The target is a protein from Gammaproteobacteria that contains an HxlR-type helix-turn-helix domain. Its sequence, which may cover just one domain, is: MINVFEYRSDCPLAKTLEAIGDRWSLIIIRDLALGAKTYSELENNPEKITTNILANRLKKLTTFSIVEKTLYQERPKRYTYGLTHKGKCLIPVLLELVKWGEEHIDNECLYPAEENQSAQG

The binder is an antibody Fv with a heavy chain (HC) and a light chain (LC), starting from: VH: EVQLVESGGGLVQPGGSLRLSCAASGFDLEDYFIHWVRQAPGQGLEWVAYIYQLASYTSYADSVKGRFTISADTSKNTAYLQMNSLRAEDTAVYYCARNYDEDGGSLLRGQFDYWGQGTLVTVSS VL: DIQMTQSPSSLSASVGDRVTITCRASQSISNFLAWYQQKPGKAPKLLIYSASTLQSGVPSRFSGSRSGTDFTLTISSLQPEDFATYYCQQAYILSTPLTFGQGTKVEIK

The site on the target combines helical residues from Arg30 to Leu34 and from His85 to Glu102 with loop residues Gly35, Lys37 and Glu108 to Glu114. Binder residues carry an HC or LC label, and numbering is sequential along each chain. All structures and binding effects here are computed, and none has been measured.

Is HC G105N worth making in the starting binder?

Prediction: Probably, yes. A gain in binding is expected, and the substitution is carried forward. Like the glycine, HC Asn105 in CDR-H3 makes a backbone hydrogen bond with target Gly35. The differences lie nearby: HC Asp103 gains a salt bridge to target Lys37, HC Arg109 is no longer close to that lysine's like charge, and HC Leu108 now packs against target Leu34. Replacing a flexible glycine may help the loop settle into a better fit.

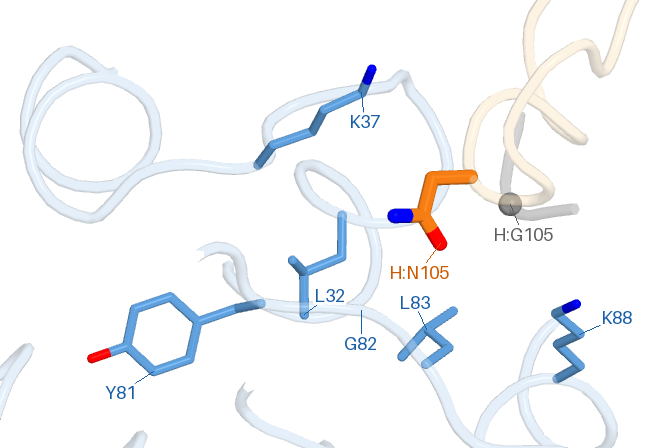
HC G105N near target Leu32, Lys37 and Lys88, with the old side chain in gray, the new one in orange and the target's residues in blue. Here and below, any dashes link polar atoms that lie close in one sampled model; a bond that most other predictions lack is treated as absent in the text.

Is the HC Y52W/D103G/N105G version a better binder than the best design so far?

Prediction: No, it is expected to be far poorer, and no reliable bound structure emerges. Before the change, HC Tyr52 in CDR-H2 rests on target Ile91 and Pro92, HC Asp103 pairs with target Lys37, and HC Asn105 bonds to target Gly35. Two added glycines may leave CDR-H3 too floppy, but their effect cannot be separated from the tryptophan's.

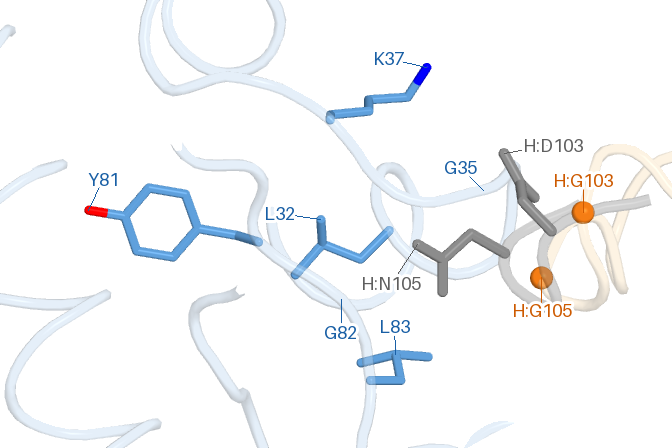
HC N105G/D103G, with target Leu32, Gly35 and Lys37.

Should the LC S30G variant be expected to bind worse than the best design so far?

Prediction: No, about the same, and it is not adopted. LC Ser30 in CDR-L1 lies against target Tyr111, whereas glycine only grazes Tyr111 and Glu114. Elsewhere, HC Asp103 trades its salt bridge for a hydrogen bond to the backbone of target Ala36, HC Asn105 packs against target Gly35, and HC Arg109 again nears target Lys37. Neither the serine nor that salt bridge looks essential.

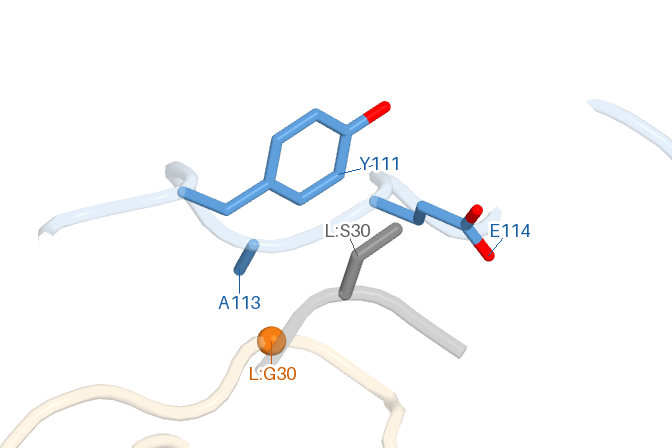
LC S30G beside target Tyr111, Ala113 and Glu114.

Can I order HC F33L/S106V with LC S30H without worrying about losing binding?

Prediction: No, binding likely drops sharply, and the complex cannot be modelled with confidence. In the best design so far, HC Phe33 in CDR-H1 covers target Ile91 and Leu95, HC Ser106 skims target Ala33 to Gly35, and LC Ser30 meets target Tyr111. The substitutions remove an aromatic ring and enlarge two small polar residues. Any of them could disturb the fit, and none is tested alone.

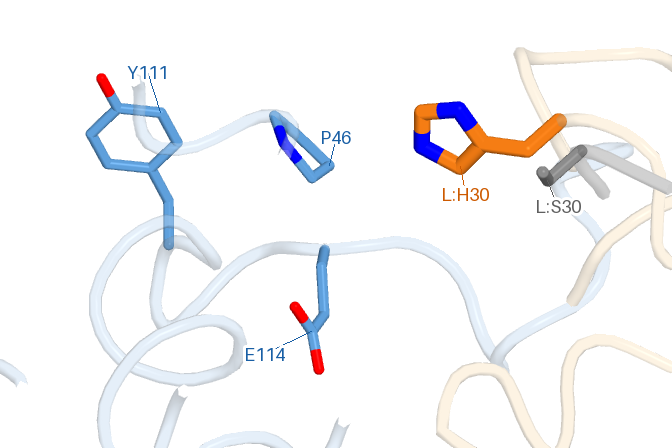
LC S30H, with target Pro46, Tyr111 and Glu114.

Does HC R109P give better predicted affinity than the best design so far?

Prediction: No, much poorer affinity is computed, with no dependable binding pose. HC Arg109 in CDR-H3 packs against target Leu34 and hydrogen-bonds to its backbone. Proline has no hydrogen-bond donor and restricts the main chain, so it probably both loses this bond and distorts the loop.

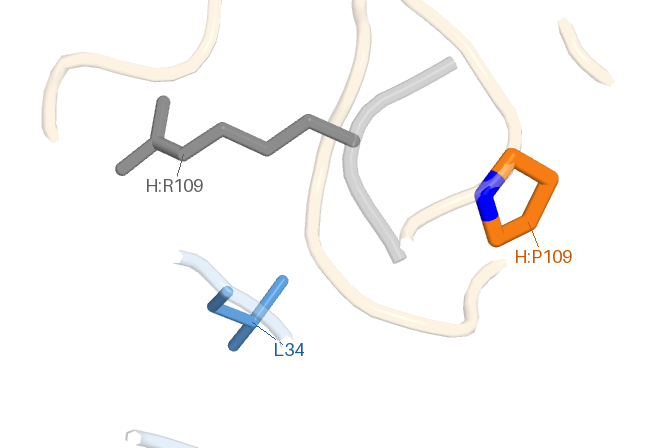
HC R109P laid onto the earlier design's pose, next to target Leu34.

What would you expect HC Y57Q to do to the strength of binding, if anything?

Prediction: Probably weaken it greatly, and no convincing complex is found. HC Tyr57 in CDR-H2 spreads across target Pro92, Leu95 and Glu96 and hydrogen-bonds to Glu96. Glutamine can also form hydrogen bonds, but it lacks the broad, rigid ring that this stretch of helix seems to need.

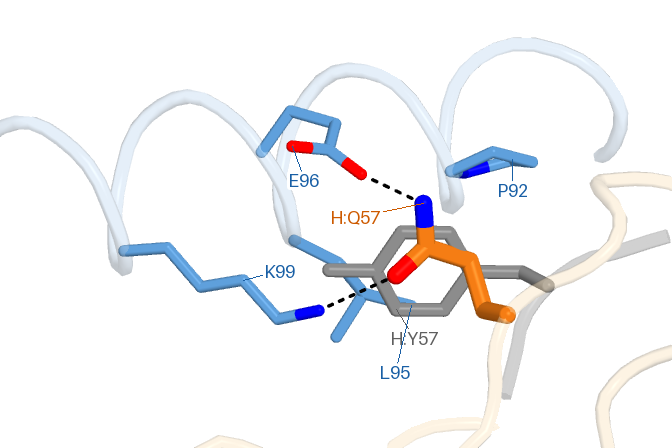
HC Y57Q facing target Pro92, Leu95, Glu96 and Lys99.

I am thinking about HC L107E. Is it worth it?

Prediction: Not for binding; little change is expected, so the leucine stays. HC Leu107 in CDR-H3 makes a backbone hydrogen bond with target Ala33 and packs against target Lys88 and Ile91. Glutamate keeps all of this and adds a salt bridge to Lys88, while LC Leu94 picks up contact with target Leu94. The cost of drawing a charge out of water may cancel the benefit of pairing it.

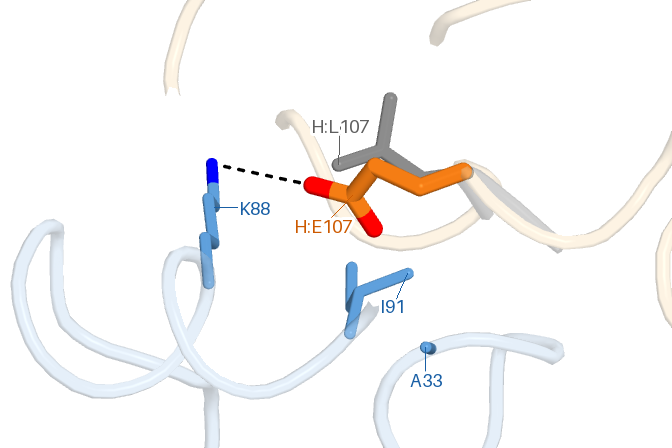
HC L107E among target Ala33, Lys88 and Ile91.

Does HC L108R with LC F32L/L94A make a better binder than the best design so far?

Prediction: No, a far poorer one is expected, and its position on the target is unresolved. All the replaced residues make hydrophobic contacts: HC Leu108 with target Arg30, Ala33 and Leu34, LC Phe32 with target Leu34 and Tyr111, and LC Leu94 with target Arg30, Leu95 and Val98. Placing a positive charge near Arg30 while shrinking the other side chains plausibly undoes this packing, though each one's share is unknown.

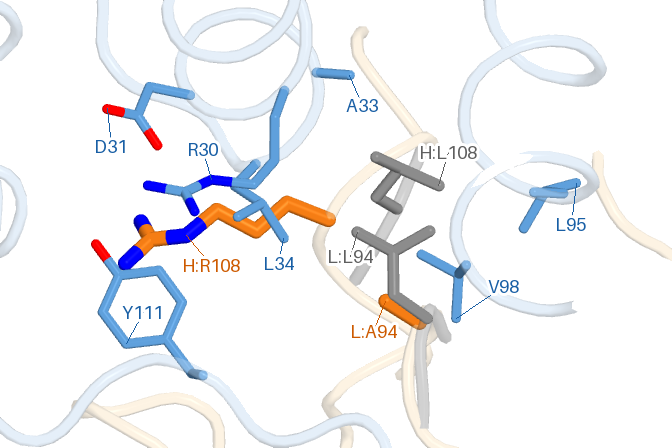
HC L108R and LC L94A laid onto the earlier design's pose, with target Arg30, Ala33, Leu34, Leu95 and Val98.

Should HC Y52W/L54F/S106T be expected to bind worse than the best design so far?

Prediction: No, it should bind better, and the whole set is carried forward. HC Trp52 keeps the tyrosine's contacts with target Ile91 and Pro92 and also reaches Lys88. HC Phe54 covers target His85, Lys88 and Cys89, as leucine did, and HC Thr106 touches the target as lightly as serine did. HC Asn105 now leans on target Lys37, while HC Asp103 loses its salt bridge and HC Phe33 its packing.

Larger rings may cover this helix more fully, but no single substitution can take the credit. Since tryptophan fits here, the earlier loss with HC Y52W/D103G/N105G more likely involves the glycines.

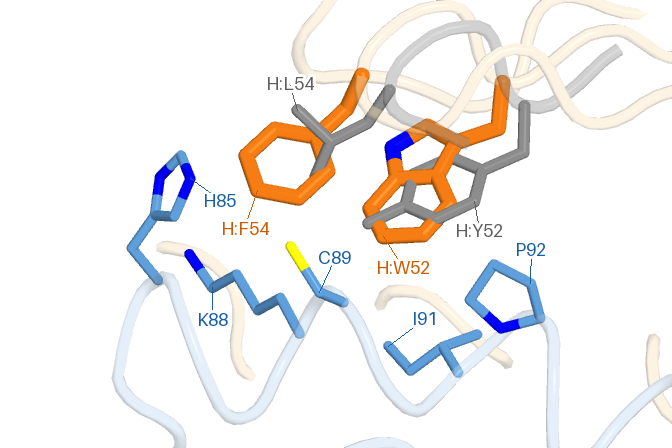
HC Y52W/L54F against target His85, Lys88, Cys89, Ile91 and Pro92.

Can I order HC T58S without worrying about losing binding?

Prediction: Yes, binding should hold steady, though with no gain it is not adopted. Threonine and serine at this CDR-H2 position both only brush target Lys99, so the missing methyl group probably has little to do at the interface.

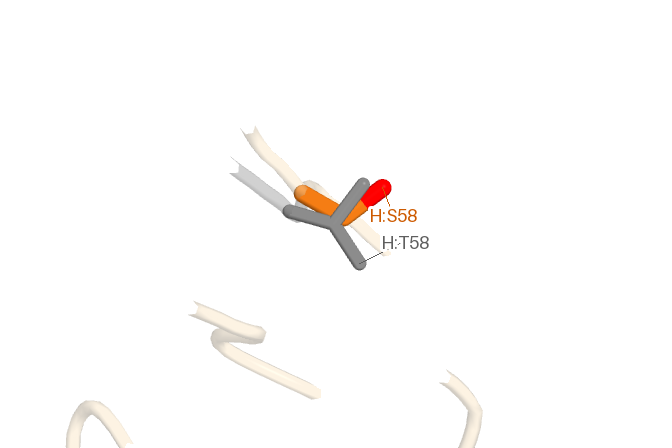
HC T58S, with no target residue close enough to be drawn.

Does HC L107V/L108Q with LC F32I give better predicted affinity than the best design so far?

Prediction: No, far poorer affinity is expected, and no trustworthy pose results. Both HC leucines make backbone hydrogen bonds with target Ala33. HC Leu107 also packs against target Lys88 and Ile91, HC Leu108 against target Ala33 and Leu34, and LC Phe32 against that same Leu34. A shorter, branched valine and a polar glutamine may unseat CDR-H3, although the LC substitution could contribute too.

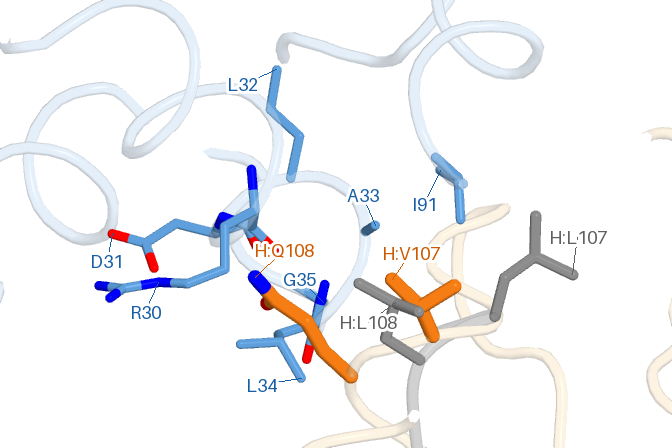
HC L107V/L108Q laid onto the earlier design's pose, with target Arg30, Ala33, Leu34 and Ile91.

What would you expect HC T58Q with LC I93L to do to the strength of binding?

Prediction: Probably strengthen it, and both are carried forward. HC Gln58 only grazes target Lys99, as threonine did. In CDR-L3, LC Ile93 lightly touches target Leu95, while its replacement has no consistent target contact. These contacts do not explain the gain.

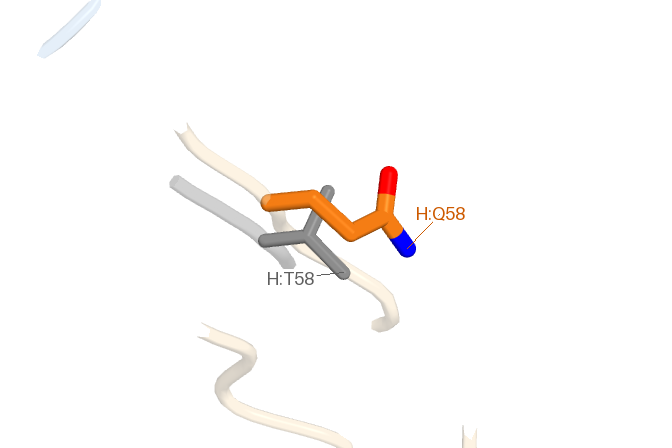
HC T58Q, with no target residue near enough to be drawn.

Is HC Q111E with LC S30G/F32V worth making?

Prediction: Not for binding, which should stay about level, so the set is left out. HC position 111 has no lasting target contact as either residue. LC Gly30 gives up the serine's packing on target Tyr111 and hydrogen bond to Glu114. LC Val32 only skims target Leu34, where phenylalanine covered both Leu34 and Tyr111.

Among other shifts, HC Phe33 regains target Leu95, HC Ser59 bonds to target Lys99, and HC Leu108 reaches target Ile91. These may offset the losses, and the LC Phe32 ring appears dispensable in this setting.

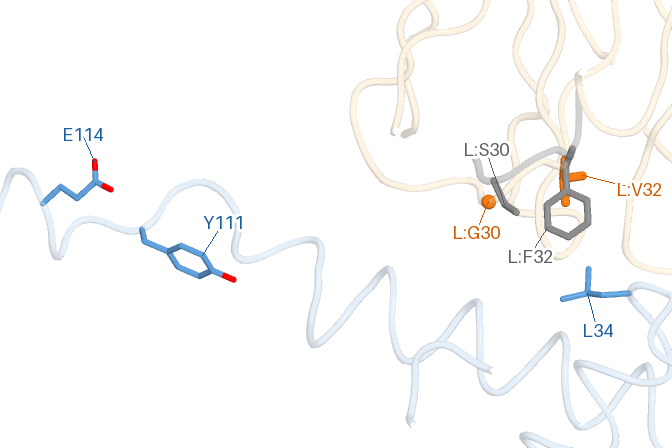
LC F32V/S30G, with target Leu34, Tyr111 and Glu114.

Is HC Y57I with LC S30N/Y92S a better binder than the best design so far?

Prediction: No, it is expected to be poorer and is not kept. HC Ile57 retains only target Pro92, losing the tyrosine's packing on Leu95 and Glu96 and its hydrogen bonds to Glu96 and Lys99. LC Ser92 merely brushes target Leu34, where tyrosine packed against Leu34 and Cys109 to Tyr111. LC Asn30 loses the serine's contacts. Removing the tyrosines is the likeliest cause, consistent with HC Y57Q, but neither is isolated here.

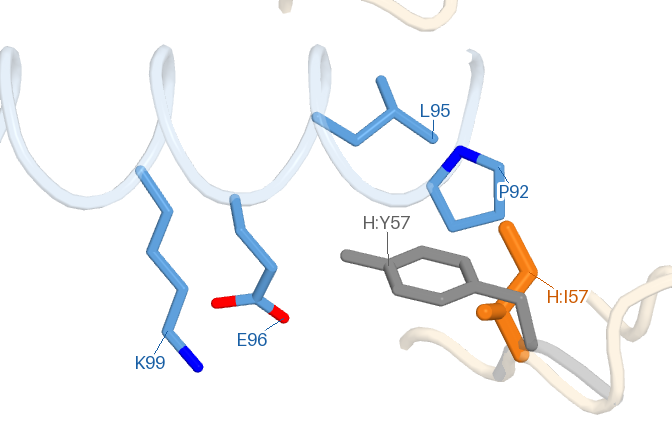
HC Y57I opposite target Pro92, Leu95, Glu96 and Lys99.

The best design overall carries HC Y52W/L54F/T58Q/G105N/S106T and LC I93L. It is predicted to bind far better than the starting design, with moderate confidence in the modelled interface. Its sequence is: VH: EVQLVESGGGLVQPGGSLRLSCAASGFDLEDYFIHWVRQAPGQGLEWVAYIWQFASYQSYADSVKGRFTISADTSKNTAYLQMNSLRAEDTAVYYCARNYDEDGNTLLRGQFDYWGQGTLVTVSS VL: DIQMTQSPSSLSASVGDRVTITCRASQSISNFLAWYQQKPGKAPKLLIYSASTLQSGVPSRFSGSRSGTDFTLTISSLQPEDFATYYCQQAYLLSTPLTFGQGTKVEIK

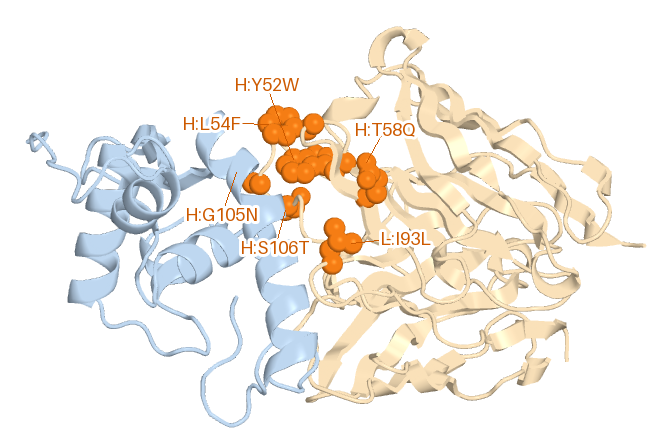
The whole final complex, with the target in pale blue, the binder in pale orange and the side chains that differ from the start as orange spheres.

What does this target want from a binder?

The predictions favor aromatic side chains along the target helix from His85 to Lys99. HC Tyr57 has the clearest support, offering a ring for packing and a hydroxyl for hydrogen bonding, while HC Trp52 and Phe54 are favored as part of a set.

They also favor a CDR-H3 that hydrogen-bonds to the backbone of target Ala33 to Gly35, with asparagine over glycine at HC 105, leucine or glutamate at HC 107, and HC Leu108 and Arg109 retained. LC Tyr92 and Leu94 supply packing around target Leu34, Tyr111 and Arg30 and seem worth keeping, though they are only changed in combinations. LC positions 30 and 32 can accept smaller residues.

The predictions argue against proline at HC 109 and losing the ring at HC 57, and more tentatively against extra glycines in CDR-H3 or a polar or charged residue at HC 108. An added salt bridge alone does not ensure better predicted binding.